Q: The target is the flagellar protein FlhE from Enterobacterales: MKRLMFMGLLLTLPLAVNATGGSWSADSTGATLSHKGVSVSSRTLNPPVAIPAGAVIQDVVWRYQLLNPAPAGLAVQLCSPNRCFWLDSANGQSAALQGESAAVPLTMSLHIPGKGVVYPPVRVVSQQVIVNYR

The starting design is an antibody Fv: VH: QVQLVQSGAEVKKPGSSVKVSCKASGGTFNNLPISWVRQAPGQGLEYLGEVDMLFDYKNYNKKFKGRVTITADKSTSTAYMELSSLRSEDTAVYYCARYSENIELGAFSPAYWGQGTMVTVSS VL: DVVMTQSPLSLPVTLGQPASISCRSSQSYVDPLGDTELNWFQQRPGQSPRRLIYKVSNRASGVPDRFSGSGSGTDFTLKISRVEAEDVGVYYCMQDTEDTATFGQGTKLEIK

Computed backbone of the complex, before any changes:
């Protein structure tokens, strides 16, 4: 009787949320930035498999590699369709996208404040994300 | 679709200042610069400067240094151009313009233009 | 400072005939990427400017293929292969550099 009441209450919790946490990863070449004052976005980093309906991002691990040393003022964002956050280094982890759908692609965006060209261009030769979701 | 809507026409006295607004809608506000260009009656186009909308970084035509202030307000998606110490020769239509969204092709010039704001400087 | 000089300043054209507008810069500019940011704009009567050509020869989206740009160094050309009534207006070249942008004085195209 007491165990059945406890199991009954737990069964009202969303089983899909608790039972199906996971992760996905994707990698590609990234964007090239050749001008100041504009943002350029990478191709999308897509989930490689179907993600459970209703899954939400818990945190994201990222890494990117540049062809040349980063020029002064380079600002890099990682974005879901609705939200971006600044990357403070070429690799790291953040919960800044927490609560966003885990089934959506991510992009990396590059920007250098100012006017004029960027030479040599900033070239992201590899980018990777690991999306941890619940 | 990017749209740039500017503030209404203004009549100003010499020695005063004018501030023209340019509100952007459609597309991403912060990823492309806003340029300011003017056209005196019967005359050609003249570049005033531009602003990096994401970082509020400014670049001015040296001819206008000290008289033109260009700013960005990310919270309202609005750029501003202020011209001080107005003279009669500052009578012009003032345009804002934005670069295209498709910078992959190297299209680093104004693609979308506001409707213009007539500024008349008279005694 | 770069000066952009257009020729002619007034261009009467018969409908259906070609038109050619010249733009000369006072100094050659090639950016560190190897590009020249030379643009052409059209301003129809009573309207805001419209971009036609960017990076010397690339047509902007929605611009008819009768418009073409060419040139290098200090000499650039906008061509209209067959002038239509809607092409009436003033045409401006513009060079964008690392720290400023400069327009030509404009060429007024009219139908005779």

How does it sit on the target?

A: All structures here are computed models, and the binding outcomes are predicted from them, not measured. H: and L: mark the binder's heavy and light chains, target residues have no prefix, and numbering runs sequentially along each chain.

The Fv mainly covers two target loops. Along His35 to Ser39, H:Asn31 makes a backbone hydrogen bond, while H:Leu32, H:Pro33, H:Ile103 and H:Phe108 supply packing. In the other loop, Lys115 forms salt bridges with H:Glu50 and L:Asp96, and the light chain covers Val117. H:Asp52 reaches between the loops, and H:Leu54 and H:Phe55 rest on the strand residues Trp86 and His111. This design is the initial baseline.

Q: Take threonine in place of H:Asn31, leucine in place of H:Phe55 and valine in place of H:Ile103. The asparagine bonds to Ser39, the phenylalanine touches Ala75, Trp86, His111 and Pro113, and the isoleucine meets Val38. Which way does predicted binding move?

A: Sharply downward. The variant has no reliable modelled pose, so contacts cannot explain the drop, and this result singles out none of the mutations.

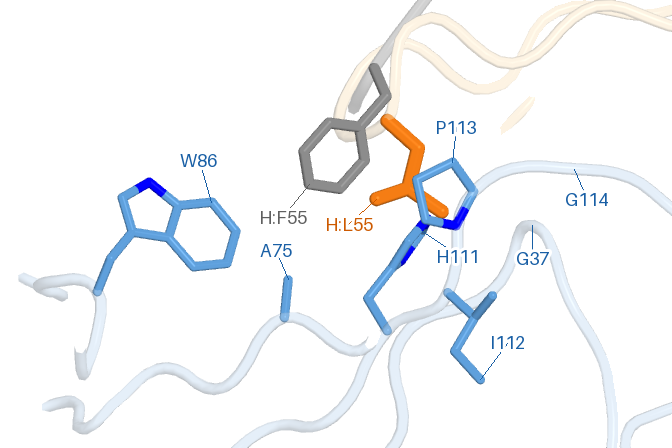
Leucine in place of H:Phe55, overlaid on the earlier pose near Trp86, His111 and Pro113, with the old side chain gray, the new one orange and target residues blue. Here and below, any dashes link polar atoms that lie close in one sampled model; the description keeps to bonds found in a majority of the models.

Q: H:Pro33 lies against Gly37 and Val38, H:Asp52 hydrogen-bonds to His111 and the Gly114 backbone, and H:Phe108 touches His35. Would histidine, valine and asparagine in their respective places change binding?

A: Yes, it is predicted to be far weaker, with no dependable placement. Valine cannot make the aspartate's side-chain hydrogen bonds, which may contribute, but the mutations are not separated.

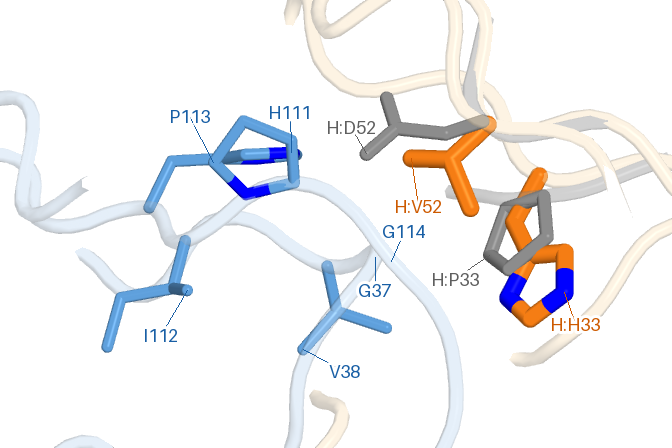
Valine in place of H:Asp52 and histidine in place of H:Pro33, overlaid on the earlier pose near Gly37, Val38 and His111.

Q: With glutamine in place of H:Tyr99, which only grazes Lys115, is binding tighter or looser than the baseline's?

A: Much looser, by prediction, and the pose is uncertain. So faint a contact hardly explains this; perhaps the aromatic ring supports the surrounding binder loops.

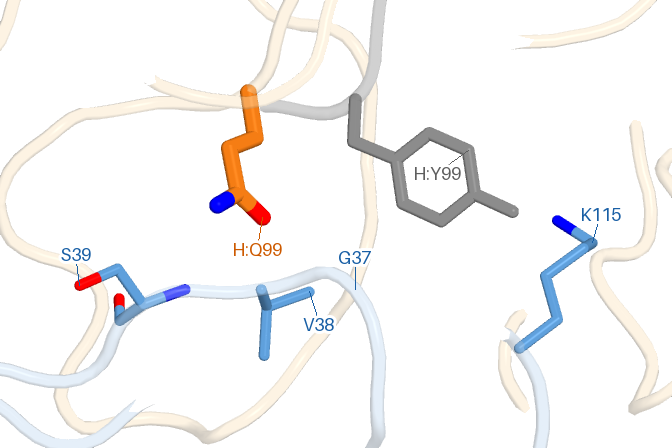
Glutamine in place of H:Tyr99, with Gly37, Val38, Ser39 and Lys115.

Q: How would you sort histidine in place of H:Asp52, the partner of Gly37, His111 and Gly114: stronger binder, weaker binder or no change?

A: A far weaker predicted binder, without a trustworthy pose. A bulky, mostly neutral ring probably cannot stand in for a compact carboxylate here.

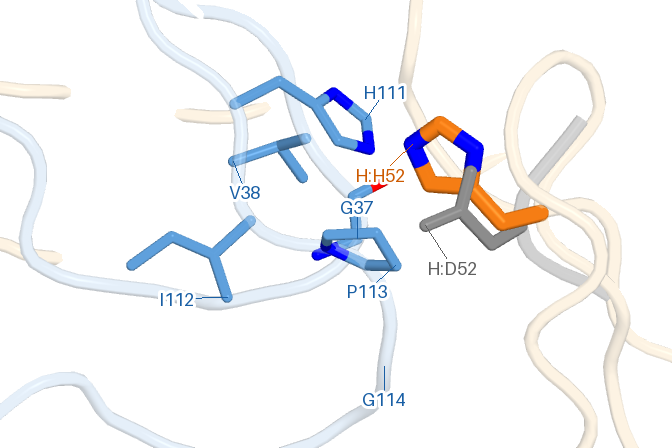
Histidine in place of H:Asp52, overlaid on the earlier pose near Gly37, His111 and Gly114.

Q: Which direction does binding take with just valine in place of H:Ile103, which leans on Val38?

A: Steeply downward in the prediction, and no clear pose emerges. Valine is one carbon smaller, so this baseline may depend on the isoleucine's reach toward Val38.

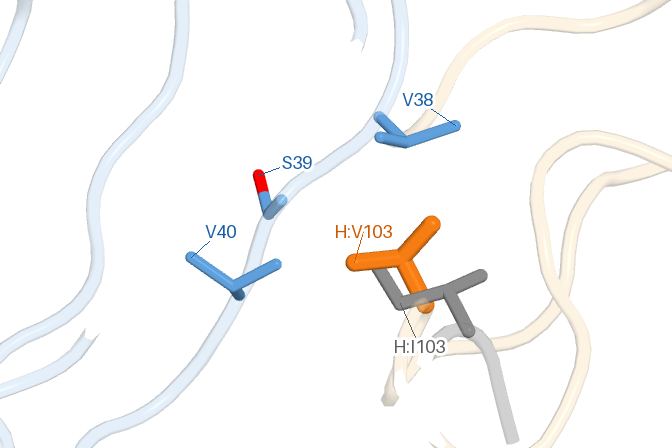
Valine in place of H:Ile103, with Val38, Ser39 and Val40.

Q: Now combine histidine in place of H:Leu32, leucine in place of H:Pro33 and valine in place of H:Ile103. All the old residues touch Val38, and the proline also meets Gly37. Would binding differ?

A: Yes, it is predicted to be stronger, and this variant becomes the baseline. H:His32 packs against Val38 and His111, hydrogen-bonds to Ser39, and pairs its backbone with that of Gly37. H:Leu33 reaches Lys115, H:Asn30 gains a backbone bond to Ser39, and H:Val103 has no stable target contact. The remodelled first heavy-chain loop plausibly makes packing from position 103 less necessary, though no single mutation can take the credit.

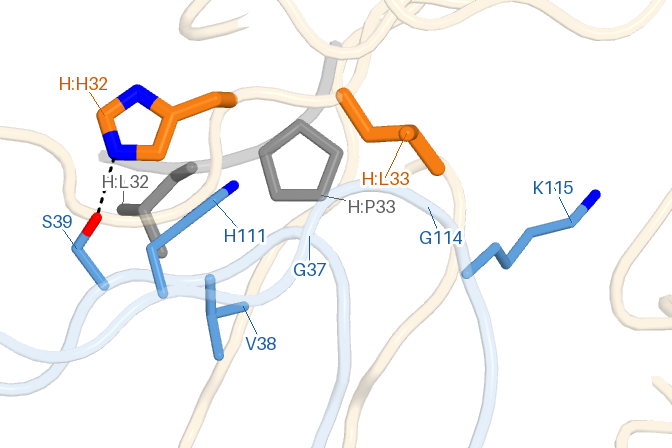
Histidine in place of H:Leu32 and leucine in place of H:Pro33, with Gly37, Val38, Ser39, His111 and Lys115.

Q: In this baseline H:Tyr99 packs against Lys115. Does glutamine in its place bind more tightly or more loosely?

A: Far more loosely, as modelled. The glutamine makes no lasting target contact, L:Asp96 stops packing against Lys115, and H:Phe108 leaves His35, although the light chain gains contacts at Val117. The ring likely helps hold the lysine's long side chain in position.

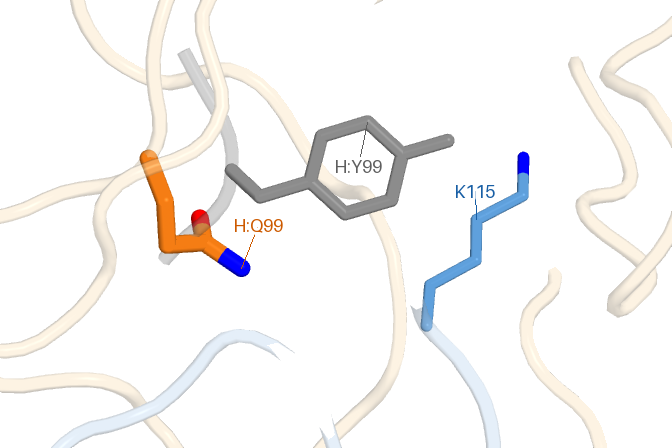
Glutamine in place of H:Tyr99, with Lys115.

Q: Consider serine in place of H:Leu33, tyrosine in place of L:Glu37 and glutamine in place of L:Thr97. The leucine rests on Lys115, the glutamate has no regular target partner, and the threonine's backbone bonds to Lys115. Stronger, weaker or unchanged?

A: Much weaker by prediction, with no convincing pose. The lysine's surroundings may be disrupted, but the responsible mutation cannot be identified.

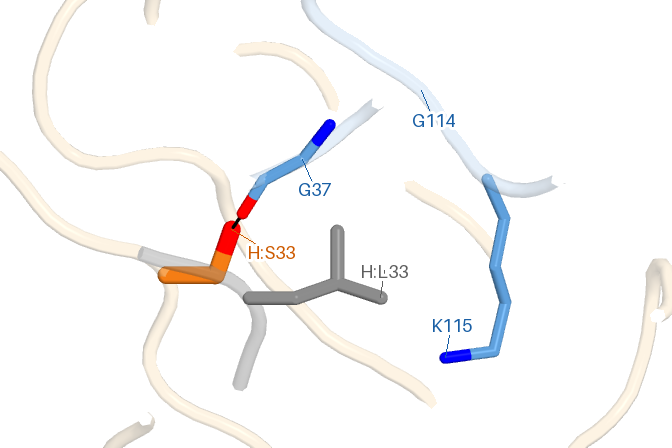
Serine in place of H:Leu33, with Gly37, Gly114 and Lys115.

Q: H:Phe55 covers Ala75, Trp86, His111 and Pro113. Where does binding go with leucine in its place?

A: Upward in the prediction, and the mutation joins the baseline. Leucine gives up Ala75 but keeps the rest. H:Leu33 gains Gly114, H:Phe108 gains Gly37, and H:Tyr99 hydrogen-bonds to Lys115, while H:Asn31 loses its packing against Val38. A smaller hydrophobic group seems sufficient for this patch and, in this background, may let neighbouring loops settle closer.

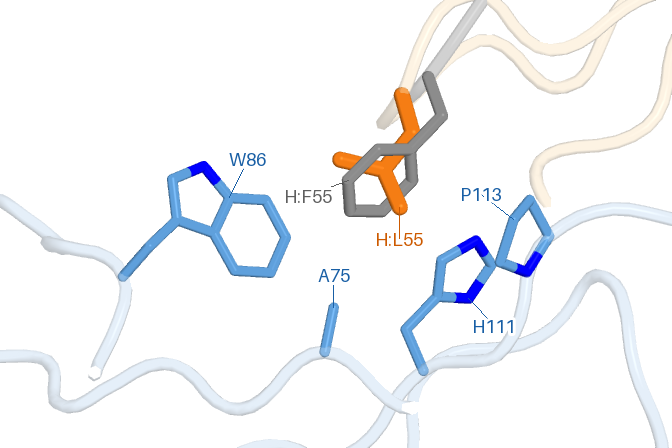
Leucine in place of H:Phe55, with Ala75, Trp86, His111 and Pro113.

Q: Take lysine in place of H:His32, glutamine in place of H:Tyr99 and glycine in place of H:Val103. The histidine engages Gly37 through Ser39 and His111, the tyrosine holds Lys115, and the valine now touches His35. Any difference from the baseline?

A: Yes, much weaker computed binding. H:Lys32 only brushes Gly37, H:Gln99 skims Gly37 and Val38, and H:Gly103 has no persistent contact. Losing grip on both target loops probably outweighs new packing at Ala75 and Gly116, though each mutation's share is unknown.

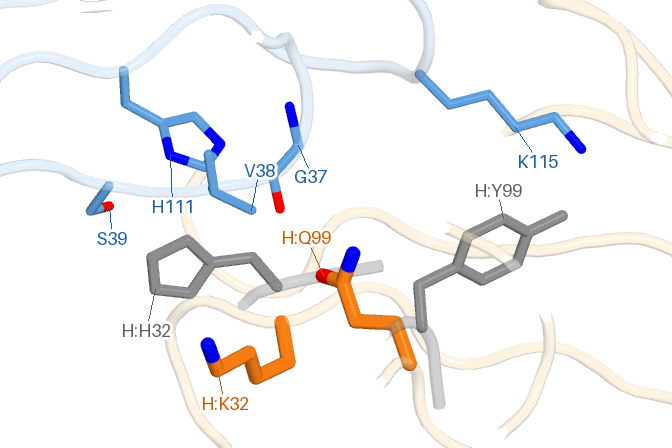
Lysine in place of H:His32 and glutamine in place of H:Tyr99, with Gly37, Val38, Ser39, His111 and Lys115.

Q: H:Asp52 now touches Pro113 while bonding to His111 and Gly114. Is binding tighter or looser with leucine in its place?

A: Far looser, the prediction says. Leucine rests against Gly37 without those hydrogen bonds, and the backbone bonds from H:Asn30 and H:His32 vanish too. Leucine is branched much like aspartate, which suggests that this site needs polar chemistry as well as shape.

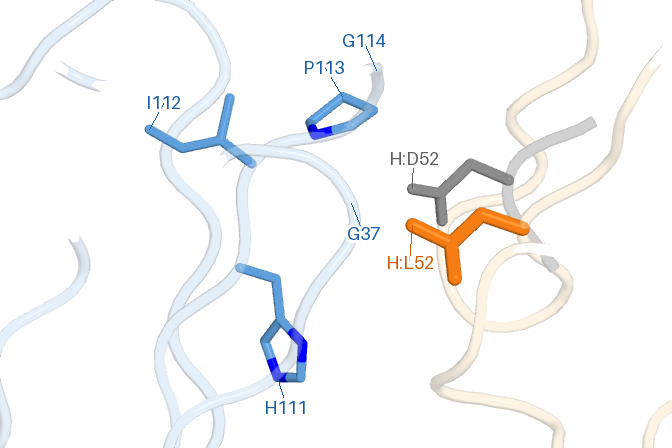
Leucine in place of H:Asp52, with Gly37, His111, Pro113 and Gly114.

Q: Suppose serine in place of that same H:Asp52 comes with tryptophan in place of both H:Phe108 and L:Glu98. The phenylalanine contacts His35, Gly37, Val38 and Lys115; the glutamate forms a salt bridge with Lys36 and touches Gly116. Stronger binder, weaker binder or no change?

A: A much weaker predicted binder, which cannot be placed reliably. Removing the acids or crowding the interface with larger rings could each be responsible.

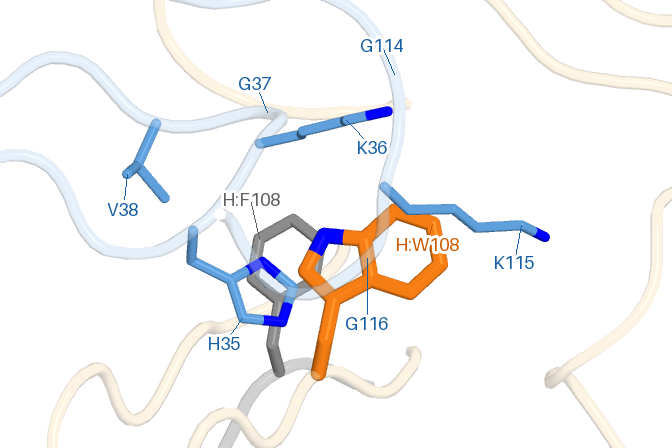
Tryptophan in place of H:Phe108, overlaid on the earlier pose near His35, Gly37, Val38 and Lys115.

Q: With H:Tyr99 both packing against Lys115 and hydrogen-bonding to it, which way does glutamine in its place move binding?

A: Downward, as predicted for this baseline. Glutamine keeps no steady hold on the target, and H:Asp52 loses its bond to Gly114. A new backbone bond between H:Gly106 and Gly116 may soften the loss, but a flexible amide again seems a poor replacement for the ring.

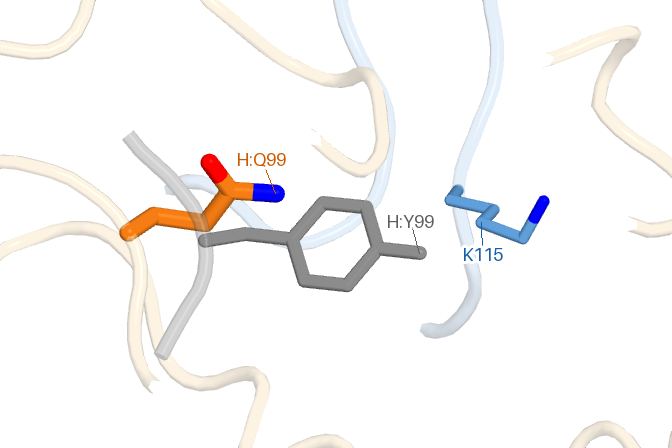
Glutamine in place of H:Tyr99, shown with Lys115.

Q: Would asparagine in place of H:Asp52, against His111, Pro113 and Gly114, alter binding?

A: Yes, it is expected to be far weaker. The pose shifts, the asparagine bonds to the Gly37 backbone instead, and H:Asn30 and H:His32 lose their backbone bonds. Asparagine is almost the same size, but is neutral and trades an acceptor oxygen for a donor group, so the carboxylate itself appears to matter.

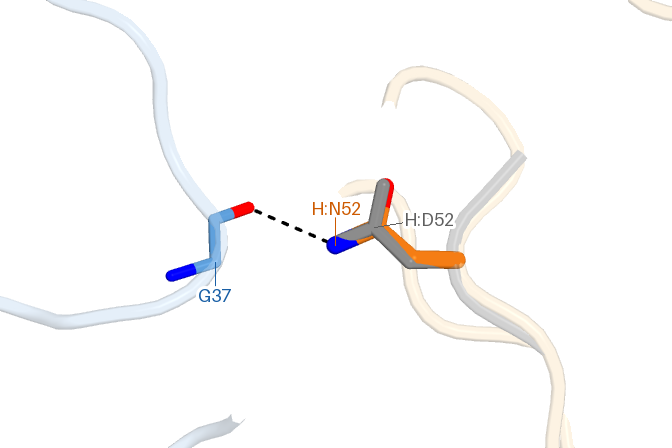
Asparagine in place of H:Asp52 near Gly37, with the old binder overlaid on the new pose.

Q: What about histidine in place of H:Asn31, which only skims Gly37 and Val38, with serine in place of H:Asp52, the partner of His111, Pro113 and Gly114? Tighter or looser?

A: Much looser in the model. Neither new residue keeps a target contact, and hydrogen bonds from H:Asn30 and H:His32 are lost. Serine may be too short to replace the aspartate, and it lacks the charge, although its effect is not isolated.

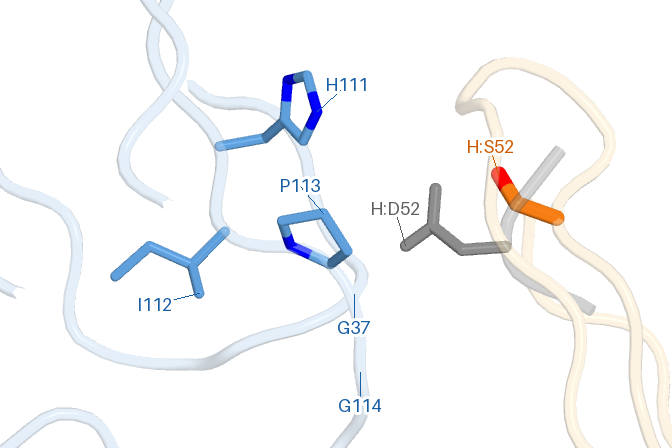
Serine in place of H:Asp52, with Gly37, His111, Pro113 and Gly114.

Q: On this baseline, where does histidine in place of H:Asp52, with those same partners, belong: stronger, weaker or unchanged?

A: Far weaker, by prediction. It makes only glancing contact with Gly37 and Pro113, while H:His32 comes away from Val38 and His111. The aspartate's bonds apparently help keep the neighbouring loop seated too.

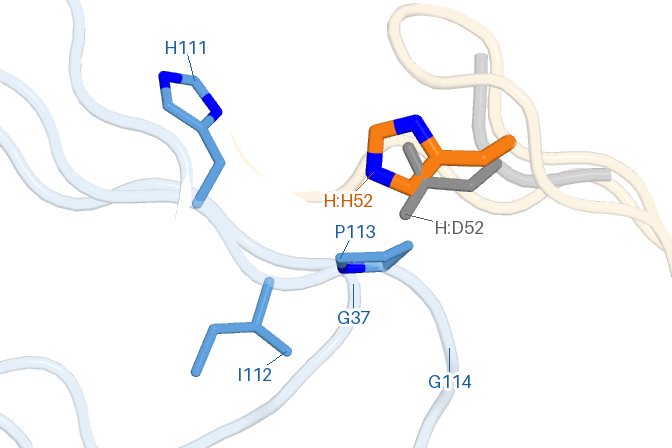
Histidine in place of H:Asp52, with Gly37, His111, Pro113 and Gly114.

Q: Take threonine in place of H:Asn31 and aspartate in place of H:Glu50. The asparagine brushes Gly37 and Val38, while the glutamate packs against Lys115 and forms a salt bridge with it. Which direction does binding move?

A: Upward in the prediction, and both mutations enter the baseline. H:Thr31 touches as lightly as before, and H:Asp50 keeps the salt bridge without the packing. H:Glu101 gains contact with Val38, while H:Tyr99 loses its hydrogen bond to Lys115. The shorter acid may accommodate the lysine better, but the contacts do not clearly explain the gain, and either mutation could contribute.

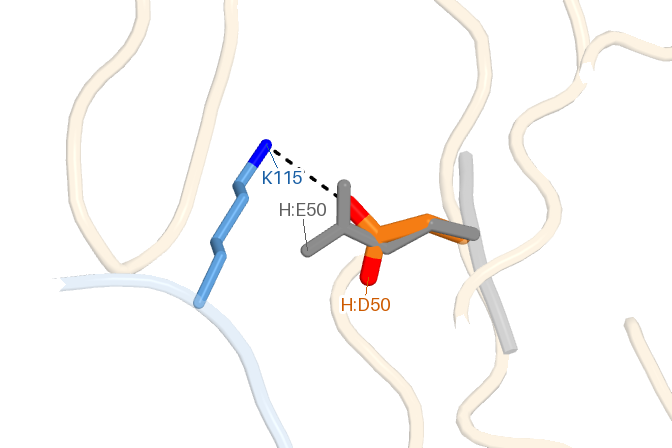
Aspartate in place of H:Glu50, with Lys115.

Q: Which design comes out best overall?

A: The baseline just reached: VH: QVQLVQSGAEVKKPGSSVKVSCKASGGTFNTHLISWVRQAPGQGLEYLGDVDMLLDYKNYNKKFKGRVTITADKSTSTAYMELSSLRSEDTAVYYCARYSENVELGAFSPAYWGQGTMVTVSS VL: DVVMTQSPLSLPVTLGQPASISCRSSQSYVDPLGDTELNWFQQRPGQSPRRLIYKVSNRASGVPDRFSGSGSGTDFTLKISRVEAEDVGVYYCMQDTEDTATFGQGTKLEIK

It carries threonine in place of H:Asn31, histidine in place of H:Leu32, leucine in place of both H:Pro33 and H:Phe55, aspartate in place of H:Glu50 and valine in place of H:Ile103. The light chain is unchanged. Its predicted binding is far better than the starting design's, and its interface is modelled with confidence.

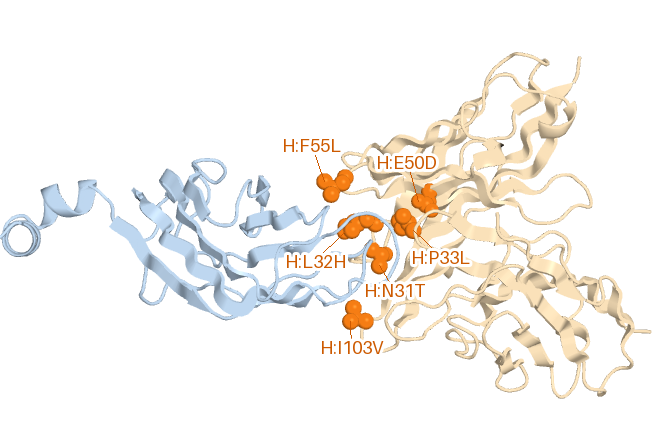
The whole final complex, with the target pale blue, the binder pale orange and side chains that differ from the start as orange spheres.

Q: What does this target want from a binder?

A: The predictions favor aspartate at H:52, bonding to His111 and the Gly114 backbone. They favor surrounding Lys115 with acids for its charge, H:Asp50 and L:Asp96, and with packing surfaces from H:Leu33, H:Tyr99 and H:Phe108. In the best model, Gly37 through Ser39 are held by H:His32 and the H:Asn30 backbone. Leucines at H:54 and H:55 suit the patch at Trp86 and His111, while H:Tyr57 covers Pro113 and Gly114. The light chain adds packing at Val117 and Tyr119 and a salt bridge from L:Glu98 to Lys36.

They argue against replacing H:Asp52, even with asparagine, and against glutamine in place of H:Tyr99. They also caution against judging a mutation apart from its neighbours: valine at H:103 sharply weakens predicted binding in the starting design, yet is tolerated alongside H:His32 and H:Leu33.